# Tuning a nanobody against a bacterial carrier domain

The surface this nanobody covers is a mostly helical patch of aliphatic side chains and serines, with charged residues around its edge. It belongs to a carrier domain-containing protein from Alphaproteobacteria. All structures and outcomes here come from computed models of the interface, and no affinity has been measured.

Target sequence: MSPDTEEKLKEIFSIVLDQPETVDFDGLRRINCPKWDSLATVSLVAAVESEFGLEFSTEQRERFTSYQSVSLLITELAS

Starting nanobody: DVQLVESGGGLVQPGGSLRLSCAASESIVSGSVMAWYRQGPGEQRELVAVINASGQPNYADSVKGRFTISRDNAKNMVYLLMSNLRPEDTAVYYCNRLAKGPWGQGTQVTVSS

Here is the predicted structure of the unmutated complex.
């Protein structure tokens, strides 16, 4: 994943989850982030789809459980 | 630089209504995912409503059924209609693009008798 793509993804997570940009994104998981509720999940999906020109399937949206799992999804779908 | 300016806040009694407005300094609302957040005294900001580029809204459980987010792409505006307001809705309200940008100053909503 390019540095520009990584920066955009971190900004999305920081904004949606109201996290400082210095947060440990690699350790950021839905289970350890109280702000990551159902609205936050829908918001992350919408923001990532819009910013990266992607469209996630229902199965792929279920992988919105950590920063790393979303980063992997973007890498798999970007060509 | 894009700026987002919130307005329409004020003092209102419980059960009352307010309509918040968010004006963008440039034509950036069309095609963007837009959101409203709020921050109460001593609290962290929380996401309350989001509207995607096609106009589909989603809400936090605490405001569902009482708040309505909408967009007017031609005017570069986003709105939050708040109904049946409660004291716990007291906060500074901010709009933002979910992918970018510094926060604006927000607009104060105070729900008190």
């Amino acid at each position: 994943m390019s540095p520009d793509t990584e920066e955009k993804l971190k900004e999305i997570f920081s904004i949606v989850l109201d996290q400082p940009e210095t947060v440990d994104f690699d350790g950021l998981r839905r289970i350890n982030c109280p702000k990551w509720d159902s609205l936050a999940t829908v918001s992350l999906v919408a923001a990532v789809e819009s910013e990266f020109g992607l469209e996630f399937s229902t199965e792929q949206r279920e992988r919105f459980t950590s920063y790393q799992s979303v980063s992997l999804l973007i890498t798999e779908l970007a060509s | 630089d894009v700026q987002l300016v919130e307005s329409g806040g004020g003092l209102v009694q419980p059960g009352g209504s307010l309509r918040l407005s968010c004006a963008a300094s440039e034509s950036i609302v069309s095609g963007s995912v837009m959101a409203w957040y709020r921050q109460g005294p001593g609290e962290q900001r929380e996401l309350v409503a989001v509207i995607n580029a096609s106009g589909q809204p989603n809400y936090a459980d605490s405001v569902k059924g009482r708040f309505t987010i909408s967009r007017d792409n031609a005017k570069n505006m986003v709105y939050l209609l708040m109904s049946n307001l409660r004291p716990e809705d007291t906060a500074v309200y901010y709009c933002n693009r979910l992918a970018k940008g510094p926060w604006g100053q927000g607009t104060q909503v105070t729900v008190s008798s």

Numbering runs sequentially along each chain, without an antibody scheme. Every mutation is in the nanobody, and each trial is compared with the working design, meaning the best one so far.

At the start, CDR1 meets the target's Ala46 and Ser50, CDR2 its Leu39 and Val42, and CDR3 its Val16, Ser43 and Ala47. The framework helps too: Tyr37 hydrogen-bonds to the backbone of target Ile15, Leu47 rests on target Leu39, and Gln44 and Arg45 engage target Lys35.

## Trial 1: Leu98Phe

Leu98 in CDR3 sits against the target's Val16, Ser43 and Ala47. Phenylalanine here is predicted to diminish binding sharply, and no reliable binding mode emerges. The rigid ring probably needs more room than this spot between helices offers.

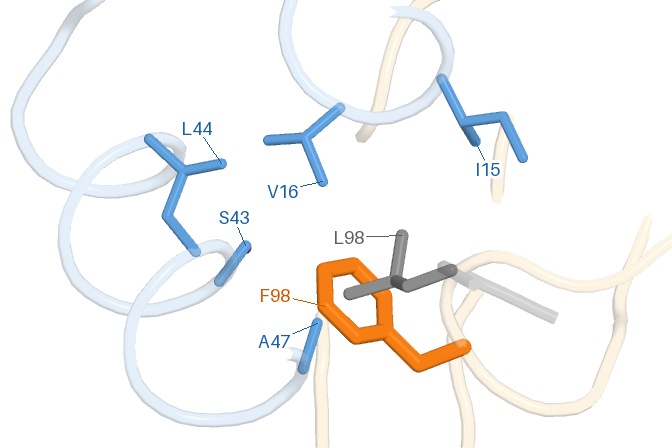
Leu98Phe, with the old side chain gray, the new one orange and target residues, including Val16, Ser43 and Ala47, blue. Throughout, dashed lines are the polar contacts of just the one model drawn; the text follows the consensus of the predictions, so the two can differ.

## Trial 2: Ser54Gly

Ser54 in CDR2 has no lasting contact with the target. Predicted binding is essentially unchanged by the mutation. Glycine makes no steady contact either, so the position seems to lie outside the interface.

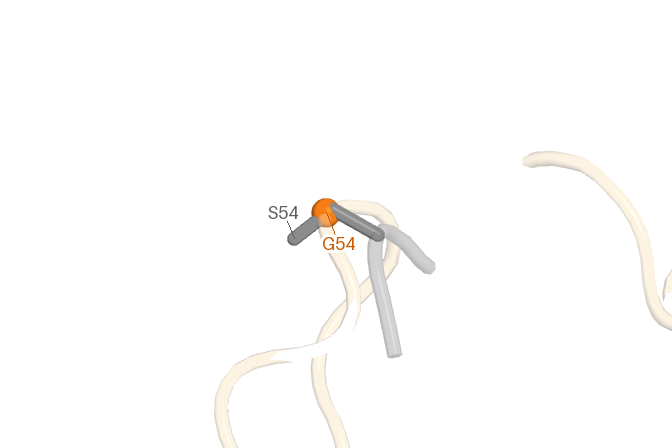
Ser54Gly, with no target residue near enough to draw.

## Trial 3: Gly31Ala + Leu98Phe

Gly31 in CDR1 makes a backbone hydrogen bond to target Ser50, while Leu98 touches target Val16, Ser43 and Ala47. The pair is predicted to diminish binding greatly, leaving the placement uncertain. Phe98 does that alone, so we learn little about Ala31.

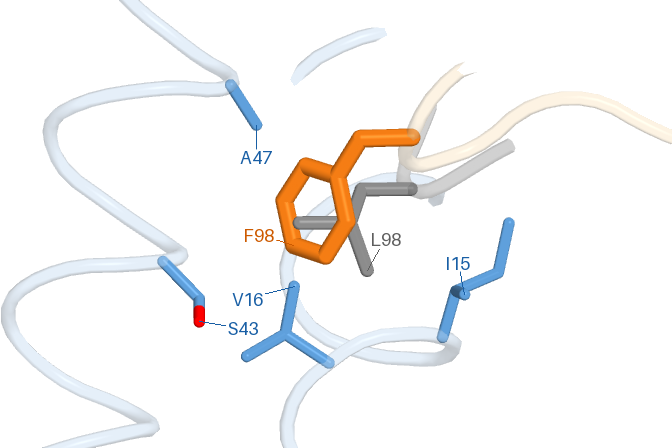
Leu98Phe near target Ile15, Val16, Ser43 and Ala47.

## Trial 4: Tyr59Glu + Leu98Arg

Tyr59 in CDR2 only grazes target Leu39, and Leu98 occupies the largely nonpolar spot by target Val16. A steep drop in binding is predicted, with no dependable docking. Burying a long, charged arginine there is plausibly costly, though Glu59 may contribute.

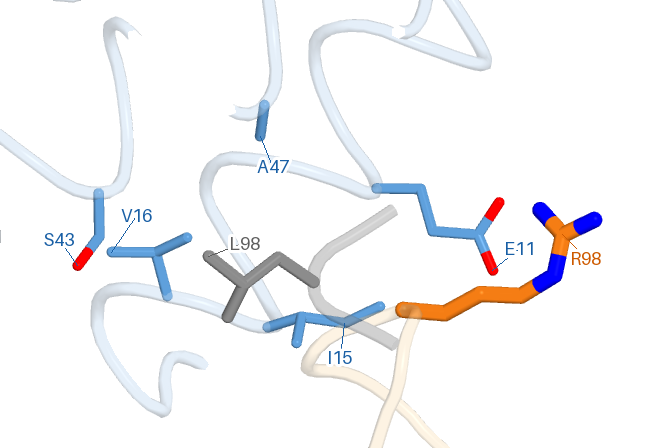
Leu98Arg laid onto the earlier pose, near target Val16, Ser43 and Ala47.

## Trial 5: Val50Tyr

Val50 in CDR2 leans on target Leu39. Tyrosine is predicted to diminish binding severely, and the complex is no longer modelled with confidence. A compact valine presumably lets the helix lie close, whereas a phenol ring would hold it off.

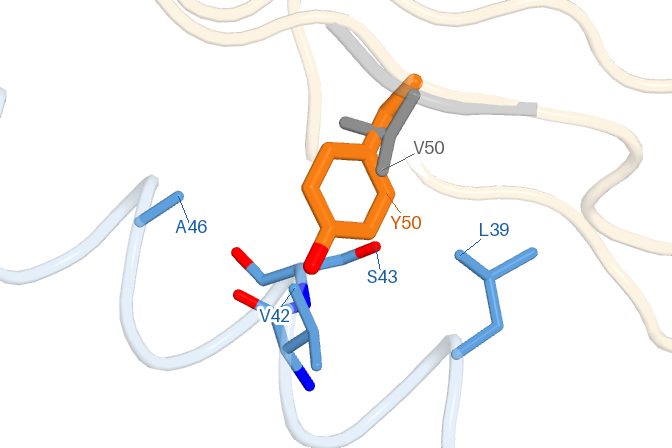
Val50Tyr laid onto the earlier pose, near target Leu39, Val42, Ser43 and Ala46.

## Trial 6: Val33Leu + Ala99Pro

Val33 in CDR1 rests on target Ala46, and Ala99 in CDR3 brushes target Glu11, Ile12 and Ile15. Together these mutations are predicted to diminish binding, and the orientation becomes doubtful. Leucine could crowd the helix, or proline could distort the loop.

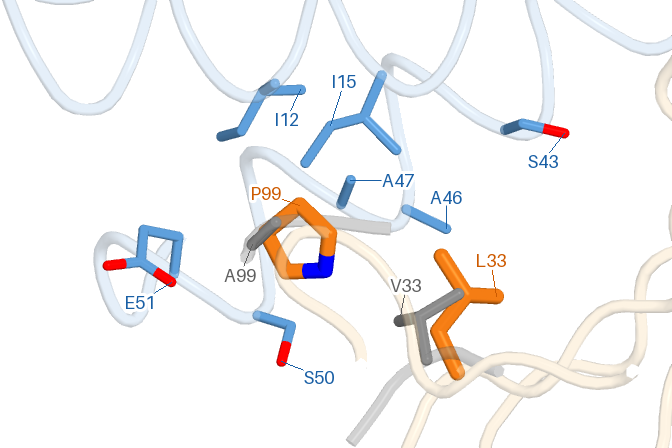
Val33Leu + Ala99Pro near target Ile12, Ile15, Ala46 and Ala47.

## Trial 7: Tyr59Phe + Leu98Arg

Tyr59, at the fringe of target Leu39, loses its hydroxyl, and arginine replaces the leucine beside target Val16 and Ser43. The model predicts heavily diminished binding and finds no convincing pose. Since the change at 59 is so mild, suspicion falls on Arg98, shared with trial 4.

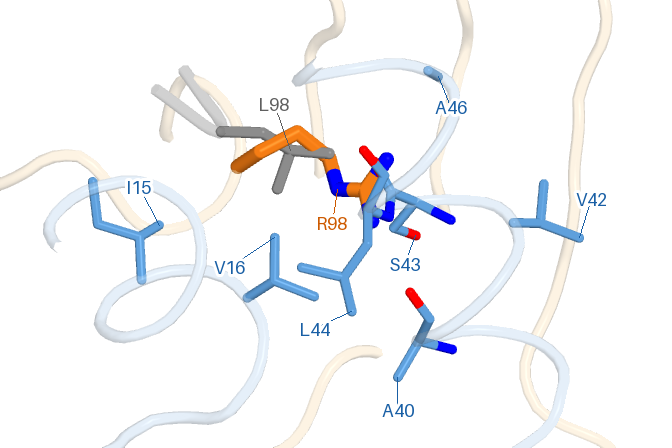
Leu98Arg laid onto the earlier pose, near target Val16, Ser43 and Leu44.

## Trial 8: Ala99Trp + Lys100Arg

These CDR3 neighbors both skim target Glu11 and Ile15, and Ala99 also reaches target Ile12. Changing both is predicted to diminish binding. No trustworthy pose shows why, but tryptophan's bulk is a likelier cause than exchanging one positive residue for another.

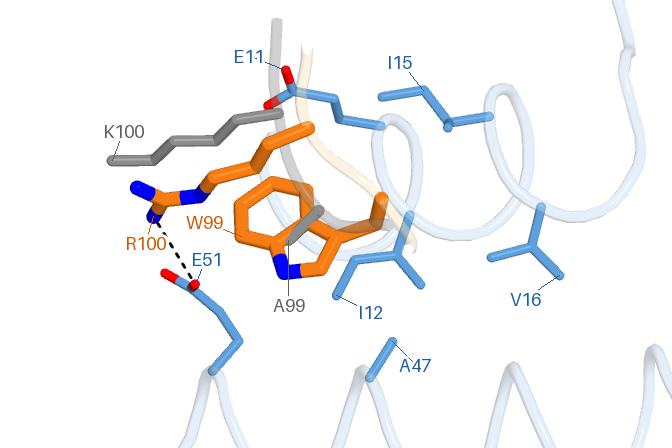
Ala99Trp + Lys100Arg near target Glu11, Ile12, Ile15 and Glu51.

## Trial 9: Asn52Thr + Tyr59Asn

In CDR2, Asn52 lightly touches target Ala46, as Tyr59 does target Leu39. Binding is predicted to stay about level. Both replacements keep those faint contacts, suggesting tolerant positions. The framework loses its Tyr37 hydrogen bond and its hold on target Lys35, yet the outcome does not reflect this.

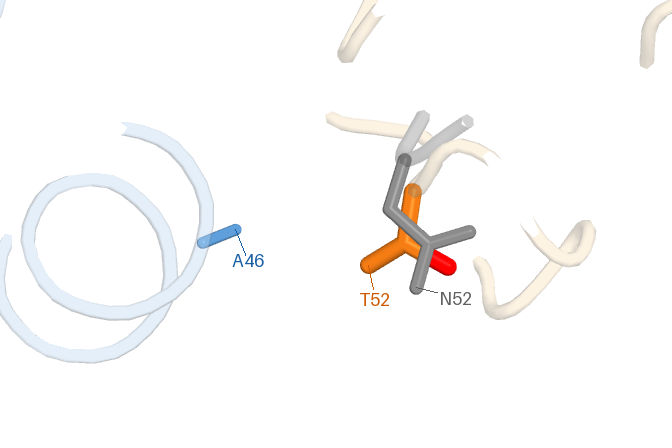
Asn52Thr beside target Ala46.

## Trial 10: Val33Leu + Leu98Phe

Val33 and Leu98 meet adjacent target residues, Ala46 and Ala47 respectively. Enlarging both is predicted to diminish binding markedly, with no settled arrangement of the chains. Phe98 is enough to explain this, leaving Leu33's effect unresolved.

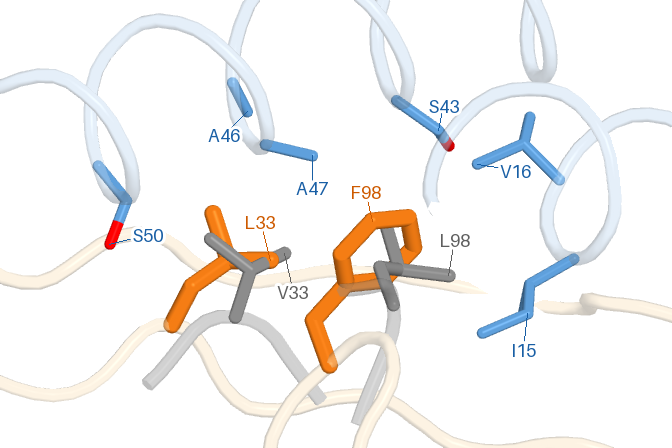
Val33Leu + Leu98Phe near target Val16, Ser43, Ala46 and Ala47.

## Trial 11: Lys100Arg

Lys100 makes only glancing contact with target Glu11 and Ile15. On its own, arginine leaves predicted binding about where it was. It hydrogen-bonds to target Ser14, lies against Ile15 and forms a salt bridge with Glu21, but the nanobody's Tyr37 loses its hydrogen bond, perhaps cancelling the gain. This neutral result points further toward Trp99 in trial 8. The working design is still the starting sequence.

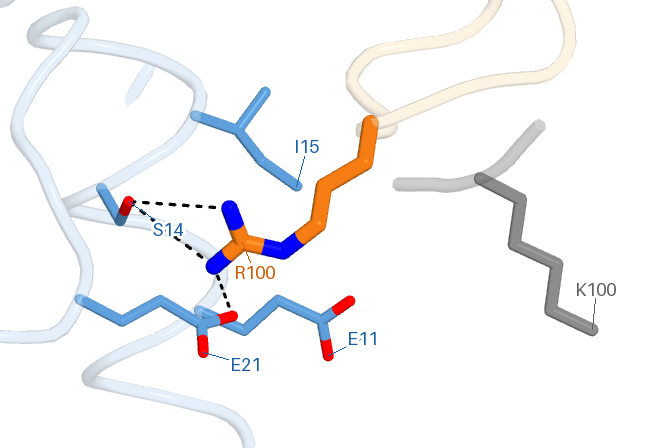
Lys100Arg near target Glu11, Ser14, Ile15 and Glu21, with the old binder laid onto the new pose.

## Trial 12: Ala53Thr

Ala53 in CDR2 makes no consistent contact with the target. Threonine is predicted to boost binding, and it joins the working design. It just reaches target Ser50, where a small polar side chain is a reasonable match, although so light a touch hardly explains the gain.

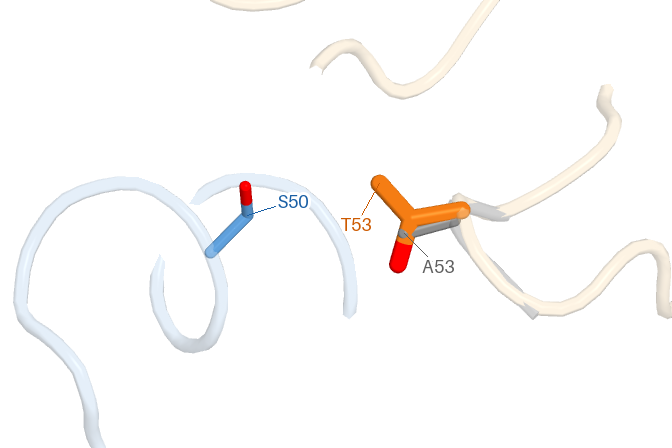
Ala53Thr beside target Ser50.

## Trial 13: Val50Arg

Val50 is one of the nanobody's nonpolar contacts with target Leu39. With arginine there, predicted binding falls a long way and the docking is unreliable. Arginine and tyrosine are both much larger and more polar than valine, so this site probably calls for something small and hydrophobic.

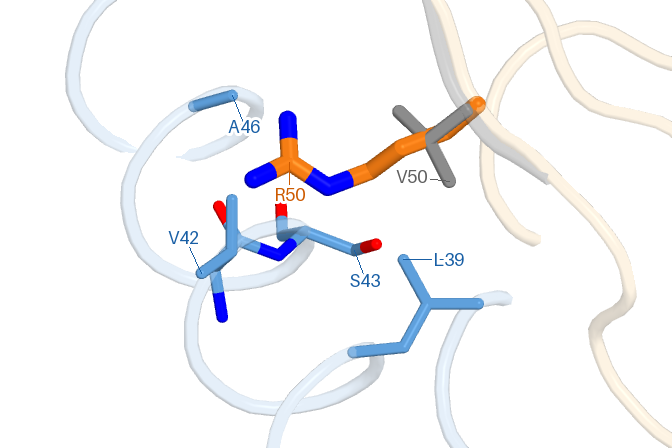
Val50Arg laid onto the earlier pose, near target Leu39, Val42, Ser43 and Ala46.

## Trial 14: Leu98Ile

In the working design, Leu98 contacts target Val16 and Ser43. Its isomer is predicted to diminish binding. Ile98 keeps both contacts and adds target Ala47, while Ala99 settles on target Ile12. However, Lys100 now lies near the like-charged target Lys8. That repulsion, or branching close to the backbone in a tight spot, may outweigh the added packing.

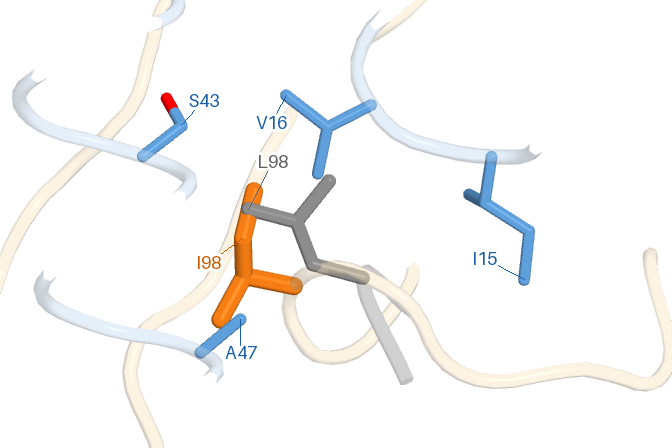
Leu98Ile near target Ile15, Val16, Ser43 and Ala47.

## Trial 15: Leu98Gly + Gly101Arg

This removes the leucine side chain from target Val16 and Ser43, and adds a long one at CDR3's Gly101, which only brushes target Ile15. The combination is predicted to boost binding strongly, and both mutations enter the working design.

Arg101 lies along target Glu11, makes a backbone hydrogen bond to it and forms salt bridges with target Glu11 and Glu21. Gly98 merely skims target Ile12 and Ala47, but other residues gain contacts: Val33 with target Ala47, Val50 with target Ser43, and Ala99 with target Ile12. Losing the leucine may let the surfaces close together while arginine complements the acidic edge. Neither mutation is tested alone, so the credit stays with the pair.

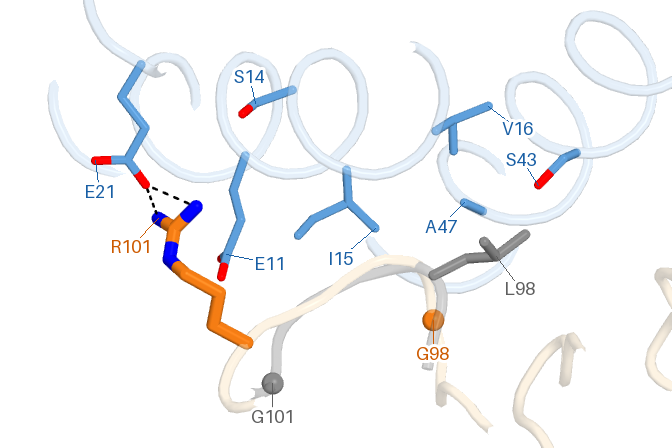
Leu98Gly + Gly101Arg near target Glu11, Val16, Glu21, Ser43 and Ala47.

## Trial 16: Asn58Leu + Arg101Gly

Asn58 in CDR2 lies against target Val42, and Arg101 pairs with target Glu11 and Glu21. Replacing both is predicted to diminish binding drastically, and no credible pose remains. The lost salt bridges could be responsible, as could a poor fit of leucine at 58.

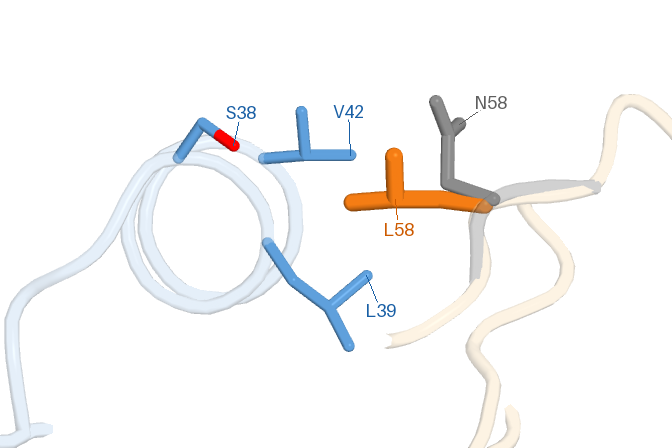
Asn58Leu laid onto the earlier pose, near target Ser38, Leu39 and Val42.

## Trial 17: Lys100Arg + Arg101Gly

Lys100 now touches target Glu11 and forms a salt bridge with target Glu51, while Arg101 bridges to target Glu11 and Glu21. The double mutation makes little difference to predicted binding, so the working design stays.

Arg100 forms salt bridges with target Glu11 and Glu51 and touches target Ile12 and Lys8, despite sharing the latter's charge. Gly101 keeps the backbone hydrogen bond to target Glu11. Gly31 loses its bond to target Ser50, and Ala99 leaves target Ile15. Arg101 is thus dispensable here, possibly because Arg100 takes over at Glu11. That casts more suspicion on Leu58 in trial 16 and suggests Gly98 matters.

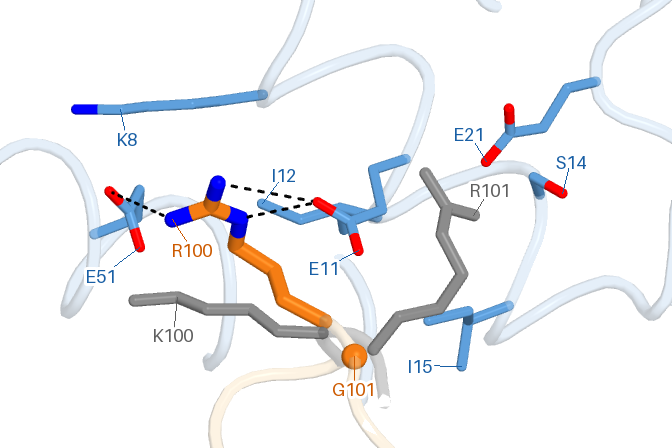
Lys100Arg + Arg101Gly near target Lys8, Glu11, Glu21 and Glu51.

## The resulting design

The best design overall comes from trial 15 and carries Ala53Thr + Leu98Gly + Gly101Arg. Its interface is modelled confidently, and it is predicted to bind far better than the start.

Final nanobody: DVQLVESGGGLVQPGGSLRLSCAASESIVSGSVMAWYRQGPGEQRELVAVINTSGQPNYADSVKGRFTISRDNAKNMVYLLMSNLRPEDTAVYYCNRGAKRPWGQGTQVTVSS

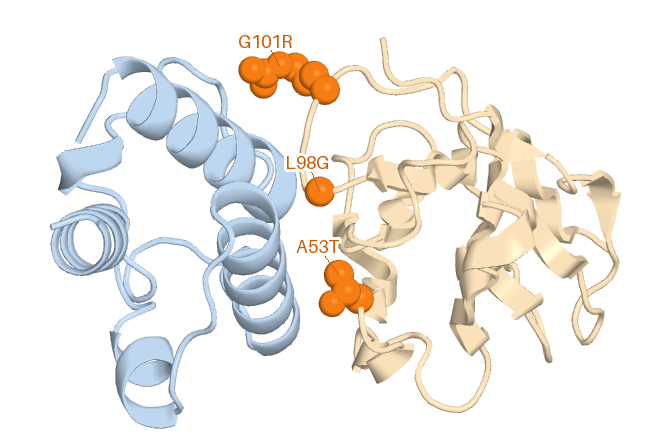
The whole final complex, target pale blue and nanobody pale orange, with side chains that differ from the start as orange spheres.

## What this target wants from a binder

The predictions favor compact side chains against the helices. The nanobody's Val33 covers target Ala46 and Ala47, Val50 covers target Leu39 and Ser43, and Ala99 meets target Ile12 and Ile15. Glycine at 98, tested only alongside a CDR3 arginine, appears to allow this close fit.

At the acidic edge they favor positive charge in CDR3. Lys100 and Arg101 together reach target Glu11, Glu21 and Glu51, and Arg100 with Gly101 does about as well.

Supporting contacts come from Gly31's backbone at target Ser50, Asn58 at target Val42, and the framework: Leu47 at target Leu39, Trp103 at target Ile15, and Gln44 and Arg45 at target Lys35. Threonine is preferred to alanine at 53, while 52, 54 and 59 tolerate some change.

The predictions argue against tyrosine or arginine at 50, and phenylalanine, isoleucine or probably arginine at 98. Leu33, Leu58, Pro99 and Trp99 also deserve caution, though each appears only in combination with another mutation.